User: The target is a DUF4252 domain-containing protein from Flavobacterium.

Target sequence: MKRQFIILGILFLFLCCTKKEKIDTFPFDEFVFAGEALHSVFCIKFTKSDTVYYQRIFPEPIENSYAVINLEEKAELNKLLRETNFEKFDTVYANNVIEDEQTYLINVSNLGKRKSIYLYAREAPKKLDRFIKSLGEIKGKLHFMPTNKKVDFGDLKSILPPPLPPMPVKKVN

Starting minibinder: MLTARERLEIAFAKLREKYPKHKRLQRHLGMSLEKIANKVPEDLTDEQFDKIMEWYEDFIEENYVK

Here is the predicted structure of the unmutated complex.
Amino acid sequence: MKRQFIILGILFLFLCCTKKEKIDTFPFDEFVFAGEALHSVFCIKFTKSDTVYYQRIFPEPIENSYAVINLEEKAELNKLLRETNFEKFDTVYANNVIEDEQTYLINVSNLGKRKSIYLYAREAPKKLDRFIKSLGEIKGKLHFMPTNKKVDFGDLKSILPPPLPPMPVKKVN
Amino acid sequence: MLTARERLEIAFAKLREKYPKHKRLQRHLGMSLEKIANKVPEDLTDEQFDKIMEWYEDFIEENYVK
């Protein structure tokens, strides 16, 4: 009797552990976050895939990398994305007078609908600031490896420095 | 007398002075100068230089001035 109760208790704990491993679904088709610091521009792309793509756009050379997000990290990401409710924010929060502040771009795509939020300086609502911090913490857990895969990060025009104009280029031998 | 790089440096400095309070634009112009100065040929003609600078002025007007 006592051993049967212990065995049933162990099985119950095992079943609870397997339920905790349930995977939350990714809430969007694509989620792209881009940032500009003093001397760097980067972007990171999240999808339903467990492969996360990152690009350092500036300084040159452009560096592409990927990470495989694990189950626990993906669950944290999915929860964070669901809780933020990007649809209720304005498309621009900026103060162009303030010096040496970071710029961010949030692009959400779902079911053919797109939402873009541009942030400069300290004009973001507190909830967006907390989101950016939390996303940075999740990114910091990821292990990125180099890749040559070409990835479409979507429209980053609002955060990128001007592209090169049409012009003659140095000939390289 | 001036190299293509020196001409670009001077021209970009004048562009930054036109928008003294637009700090994001000033950072972006610094990044653009770093990129383009490494890619222009040494024998850049006056016409080619003028087209480059006109392109940047048009791009700034379209994307940074509202």

Reply: All structures and effects described here are computed predictions of the binding interface, not measurements.

User: In the first round, is the effect of the binder substitution Val40Glu on affinity positive, negative, or null?

Reply: Negative, as predicted. Val40 sits in a binder loop against the target's Met167. With glutamate there, the complex cannot be modelled reliably, but a charge is probably a poor partner for that greasy side chain.

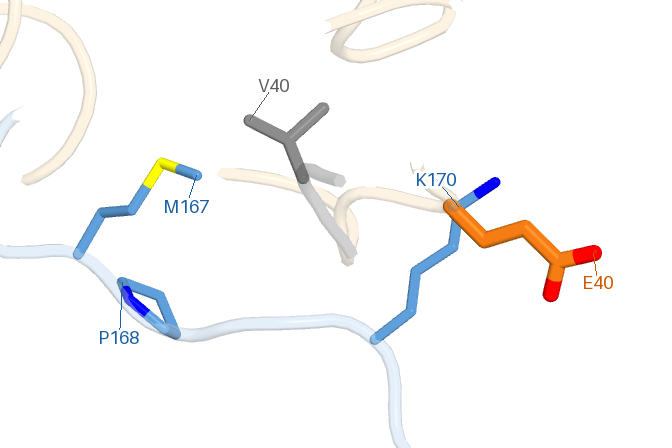
Val40Glu overlaid on the earlier pose near Met167, Pro168 and Lys170, with the old side chain gray, the new one orange and target residues blue. Each close-up shows one of several predicted models, with close polar atoms joined by dashes; the text goes by what most predictions agree on, which may be fewer bonds.

User: Would Arg24Glu outcompete the starting design?

Reply: No, it is predicted to lose badly. Arg24, on the binder's second helix, lies against the target's Thr103, Tyr118 and Tyr120 and hydrogen-bonds to Tyr118 and the Ser158 backbone. The variant has no dependable pose. A shorter, acidic side chain plausibly cannot replace those contacts.

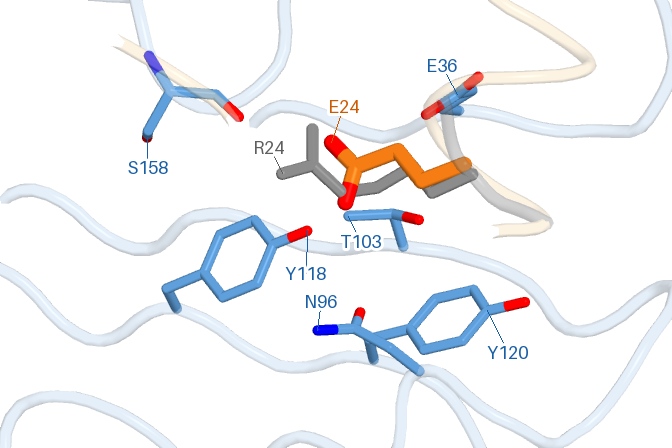
Arg24Glu overlaid on the earlier pose among the target's Thr103, Tyr118, Tyr120 and Ser158.

User: Would Ile36Met with Phe59Arg be preferred for engaging the target?

Reply: No, the starting design is expected to bind far better. Ile36, on the second helix, meets the target's Leu164, Pro165 and Met167, while Phe59, on the third, covers its Pro162 and Pro163. Both substitutions alter contacts with this nonpolar stretch, and with the variant's placement uncertain, neither can be singled out.

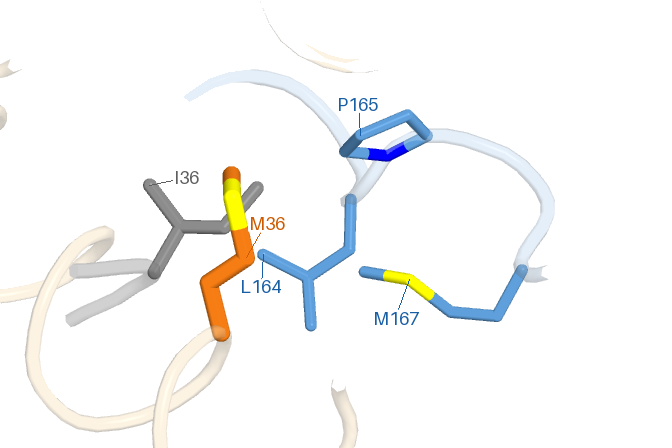
Ile36Met beside the target's Leu164, Pro165 and Met167.

User: Does Val40Phe reduce binding?

Reply: Yes, it reduces predicted binding. Valine touches only the target's Met167, whereas phenylalanine also reaches Leu164 and Pro165. However, the binder's Ile36 loses its contacts with all three, so the ring seems to displace a neighbour instead of adding to the interface.

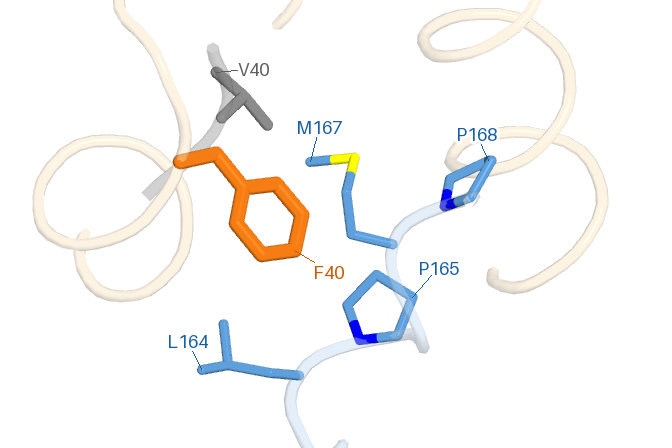
Val40Phe with the target's Leu164, Pro165, Met167 and Pro168.

User: What's the verdict on Asn38Asp?

Reply: Unfavourable, with weaker predicted binding. Asn38, on the second helix, only grazes the target's Lys170, and aspartate makes no lasting contact. Elsewhere, the binder's Phe12 and Arg24 gain contacts, but its Met31 loses the target's Glu36, Val41 and Pro161. That loss may matter, though the contacts don't reveal why it happens.

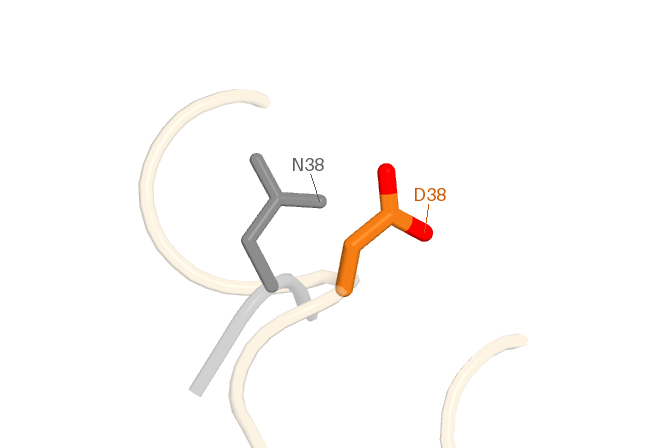
Asn38Asp with the old binder overlaid on the new pose and no target residue close enough to draw.

User: Is the effect of Lys21Glu with Arg24Trp positive, negative, or null?

Reply: Strongly negative in the prediction. Lys21, in a binder loop, just brushes the target's Asn96 and Val97, while Arg24 is well engaged around its Tyr118. No trustworthy pose emerges. A bulky tryptophan may fit poorly there, but the charge reversal at position 21 could also contribute.

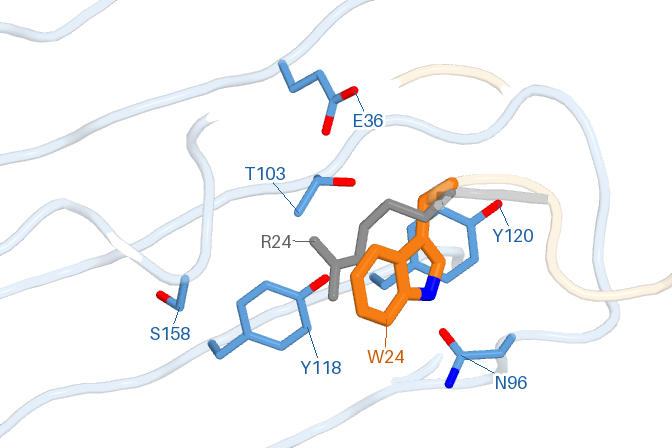
Arg24Trp overlaid on the earlier pose near the target's Thr103, Tyr118, Tyr120 and Ser158.

User: Would Gln48Leu outcompete the starting design?

Reply: Plausibly not; the predictions look evenly matched. Gln48, on the third helix, rests against the target's Pro168, and leucine adds Val169. The pose shifts, and hydrogen bonds are traded: the binder's Arg27, for instance, takes over from Arg24 in bonding to the target's Tyr118. Gains and losses appear to cancel, and the starting design remains the current lead.

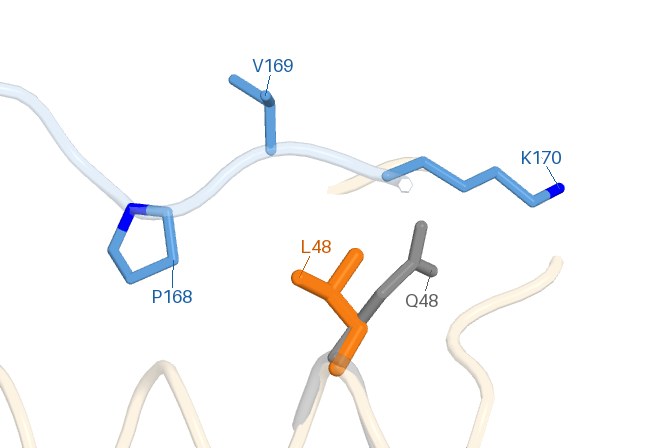
Gln48Leu near the target's Pro168, Val169 and Lys170, with the old binder overlaid on the new pose.

User: Would Ile36Trp be preferred over the current lead?

Reply: No, the lead is predicted to bind much better. Isoleucine fits against the target's Leu164, Pro165 and Met167, whereas tryptophan leaves the binding mode unresolved. Both are hydrophobic, so size is the likelier problem.

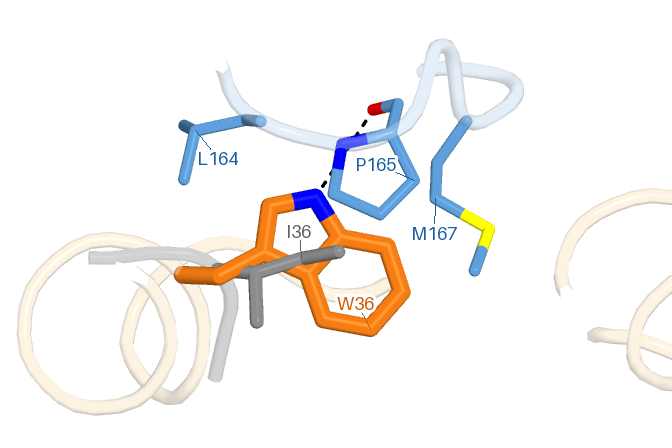
Ile36Trp against the target's Leu164, Pro165 and Met167.

User: Does Asn38Asp with Ile52Thr reduce binding?

Reply: Yes, modelled binding falls sharply. Asn38 is peripheral, but Ile52, on the third helix, contacts the target's Pro165 and Met167. The variant cannot be placed with confidence. Since Asn38Asp alone costs less, the smaller, more polar threonine probably adds to the damage.

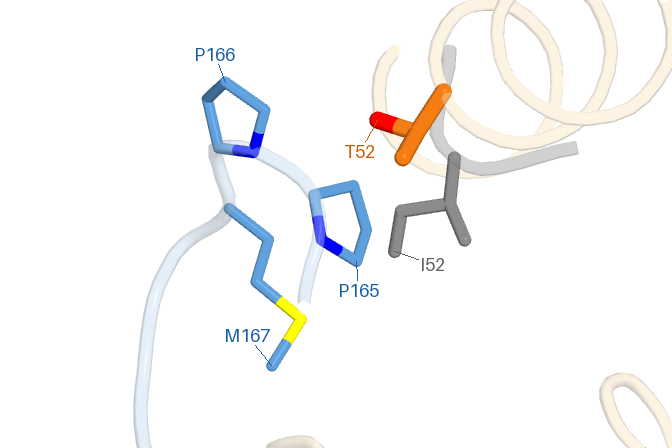
Ile52Thr overlaid on the earlier pose beside the target's Pro165, Pro166 and Met167.

User: What's the verdict on Ile36Val?

Reply: Favourable: predicted binding improves, and this becomes the current lead. Valine keeps the target's Pro165 and Met167 but gives up Leu164. The binder's Lys35 now reaches Leu164, its Lys39 reaches Met167, and its Pro41 reaches Lys170. Trimming the side chain may let this target segment settle closer to the surrounding residues.

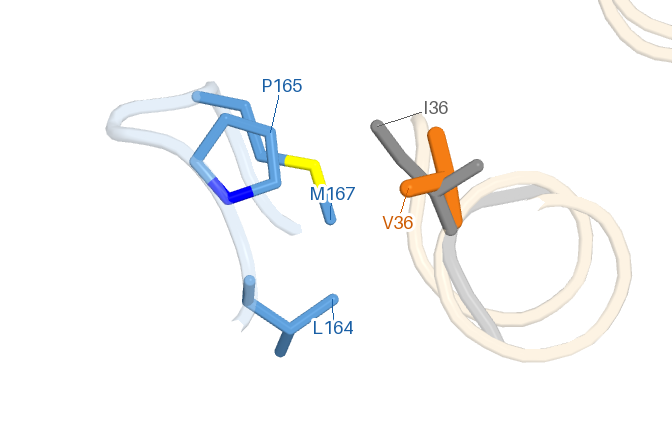
Ile36Val alongside the target's Leu164, Pro165 and Met167.

User: Is the effect of Glu34Arg positive, negative, or null?

Reply: Negative, by prediction. Glu34, on the second helix, leans against the target's Phe58, which arginine hardly reaches. The newly gained contacts of the binder's Lys35 and Lys39 also disappear. Another positive charge near those lysines may unsettle them.

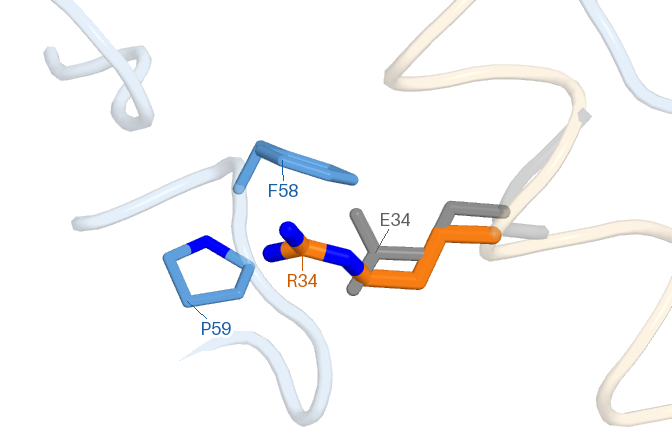
Glu34Arg next to the target's Phe58 and Pro59.

User: Would Lys39Arg with Phe59Tyr outcompete the current lead?

Reply: Yes, the prediction says it would, so both substitutions carry forward. On the second helix, arginine preserves lysine's salt bridge to the target's Glu60, its contact with Leu164 and its backbone hydrogen bond with Lys170, but loses Met167. Tyrosine covers the target's Pro162 and Pro163 as phenylalanine does. Elsewhere, the binder's Arg27 gains a hydrogen bond to the target's backbone and its His28 loses one. These modest differences don't explain the gain, and neither substitution can take the credit alone.

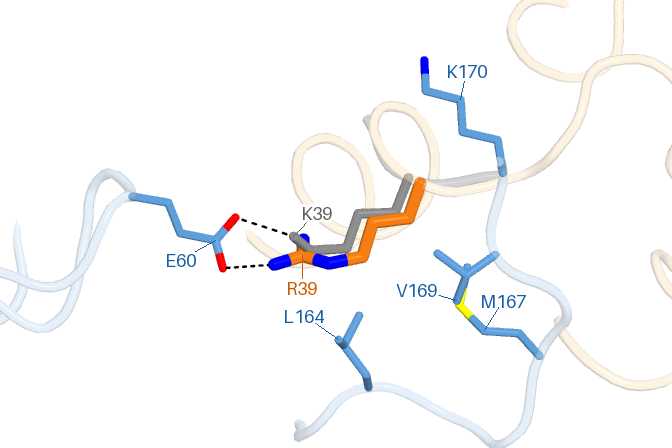
Lys39Arg with the target's Glu60, Leu164, Met167 and Lys170.

User: Would Arg24Tyr be preferred over the current lead?

Reply: No, the lead is expected to bind better. Tyrosine retains arginine's contact with the target's Tyr120 and its hydrogen bond to the Ser158 backbone, but drops the bond to Tyr118. The binder's Val40 also parts from the target's Met167. A rigid ring may adapt less well to this site than a flexible chain.

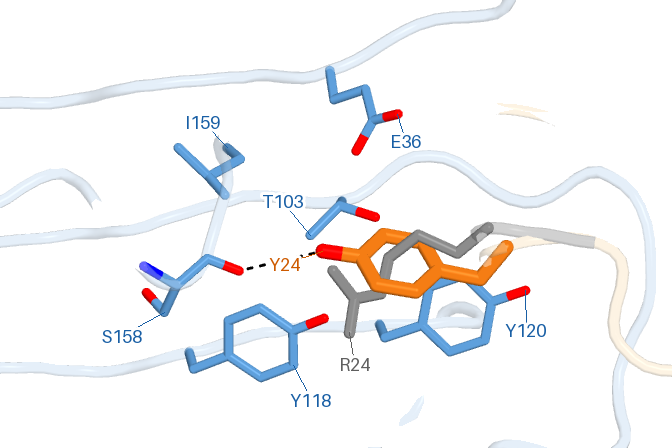
Arg24Tyr among the target's Tyr118, Tyr120, Ser158 and Ile159.

User: Does Ile52Ala reduce binding?

Reply: Yes, severely, according to the prediction. In the current lead, Ile52 supports the target's Met167, and with alanine no reliable arrangement is found. A methyl group is probably too small to fill that space, and the binder's own core may suffer too.

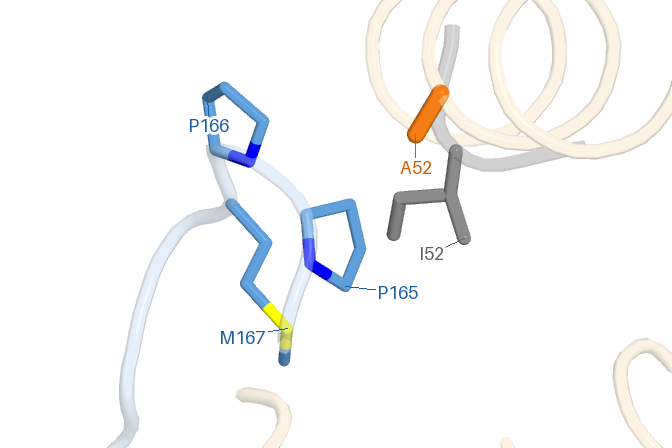
Ile52Ala overlaid on the earlier pose near the target's Pro165, Pro166 and Met167.

User: What's the verdict on Tyr56Phe?

Reply: Unfavourable, with lower computed affinity. Tyr56, on the third helix, touches the target's Pro162 and Pro165, whereas phenylalanine meets Leu164 in a shifted pose. Some contacts form elsewhere, but the binder's His28 and Val36 also lose their hold on those prolines. The hydroxyl may help position the ring, although no hydrogen bond from it to the target is seen.

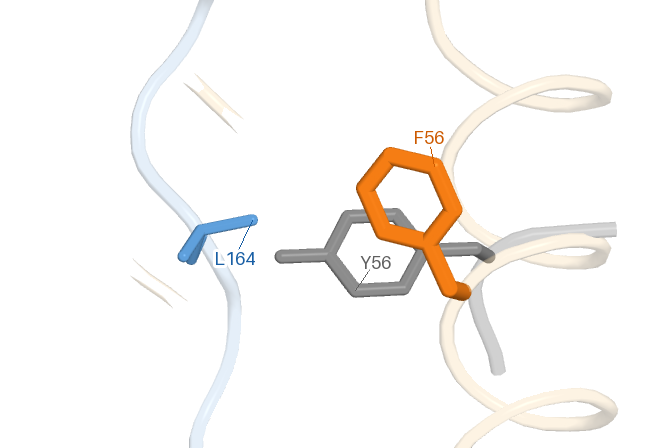
Tyr56Phe by the target's Leu164, with the old binder overlaid on the new pose.

User: Is the effect of Val36Ile positive, negative, or null?

Reply: Negative in the model. Restoring isoleucine adds the target's Leu164 to Pro165 and Met167, and the binder's Ser32 and Ile52 gain contacts too. Yet its Asn38 loses a backbone hydrogen bond to the target's Lys170, and its Pro41 leaves Val169. This again suggests that the smaller valine lets the target segment lie better.

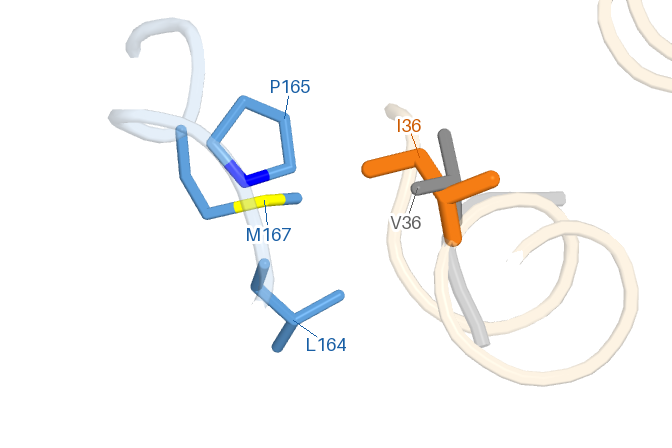
Val36Ile facing the target's Leu164, Pro165 and Met167.

User: Would Arg24Met outcompete the current lead?

Reply: Yes, it is predicted to, and it becomes the new lead. Methionine lies against the target's Tyr118, giving up arginine's hydrogen bonds and its contact with Tyr120. The binder's His28 swaps a hydrogen bond to the target's Glu36 for bonds to the Ile159 and Leu160 backbone. Its Arg27 gains the target's Ala37, while its Val40 loses Met167. Given how glutamate and tyrosine fare, the site seems to suit a long, flexible side chain, with no need for a positive charge.

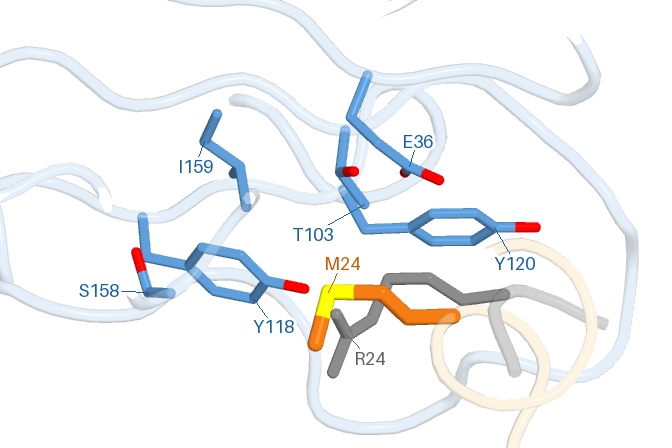
Arg24Met surrounded by the target's Glu36, Thr103, Tyr118, Tyr120 and Ile159.

User: Which design is best overall?

Reply: The current lead, carrying Arg24Met, Ile36Val, Lys39Arg and Phe59Tyr. It has a confidently modelled interface and is predicted to bind far better than the starting design.

Final sequence: MLTARERLEIAFAKLREKYPKHKMLQRHLGMSLEKVANRVPEDLTDEQFDKIMEWYEDYIEENYVK

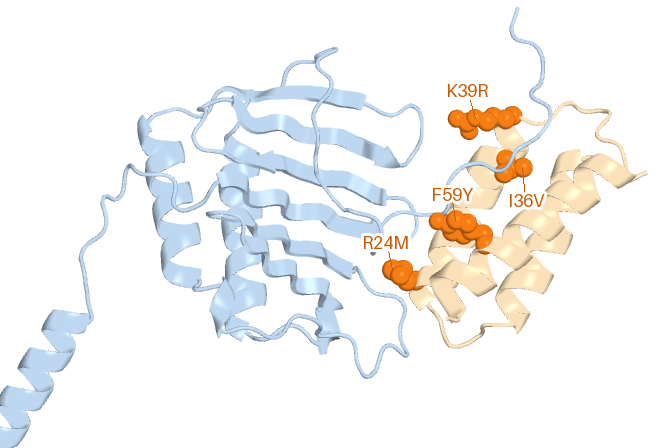
The whole final complex, with the target pale blue, the binder pale orange and the side chains that differ from the start as orange spheres.

User: What does this target want from a binder?

Reply: The predictions favour a closely fitted, largely nonpolar surface for the target's proline-rich loop, from Pro161 to Pro168. On the binder, that means a small valine at 36, a fuller hydrophobic isoleucine at 52, and the aromatic rings of Trp55, Tyr56, Tyr59 and Tyr64 against the prolines. Valine is preferred at 40, while 48 accepts glutamine or leucine.

Along the binder's second helix, they favour flexible methionine at 24 against the target's Tyr118, and a basic residue at 39 for its Glu60. The binder's Arg27 forms salt bridges with the target's Glu36 and Asp100, its His28 bonds to the loop backbone, and its Met31 contacts Val41, Phe58 and Pro161. These three are never substituted, so their importance is inferred from contacts alone.

The predictions argue against extra bulk at binder positions 36 and 40, shrinking 52, removing the hydroxyl at 56, acidic residues at 24, 38 or 40, rings at 24, and arginine at 34. They favour side chains that leave their neighbours well placed, even when a larger one would touch more of the target.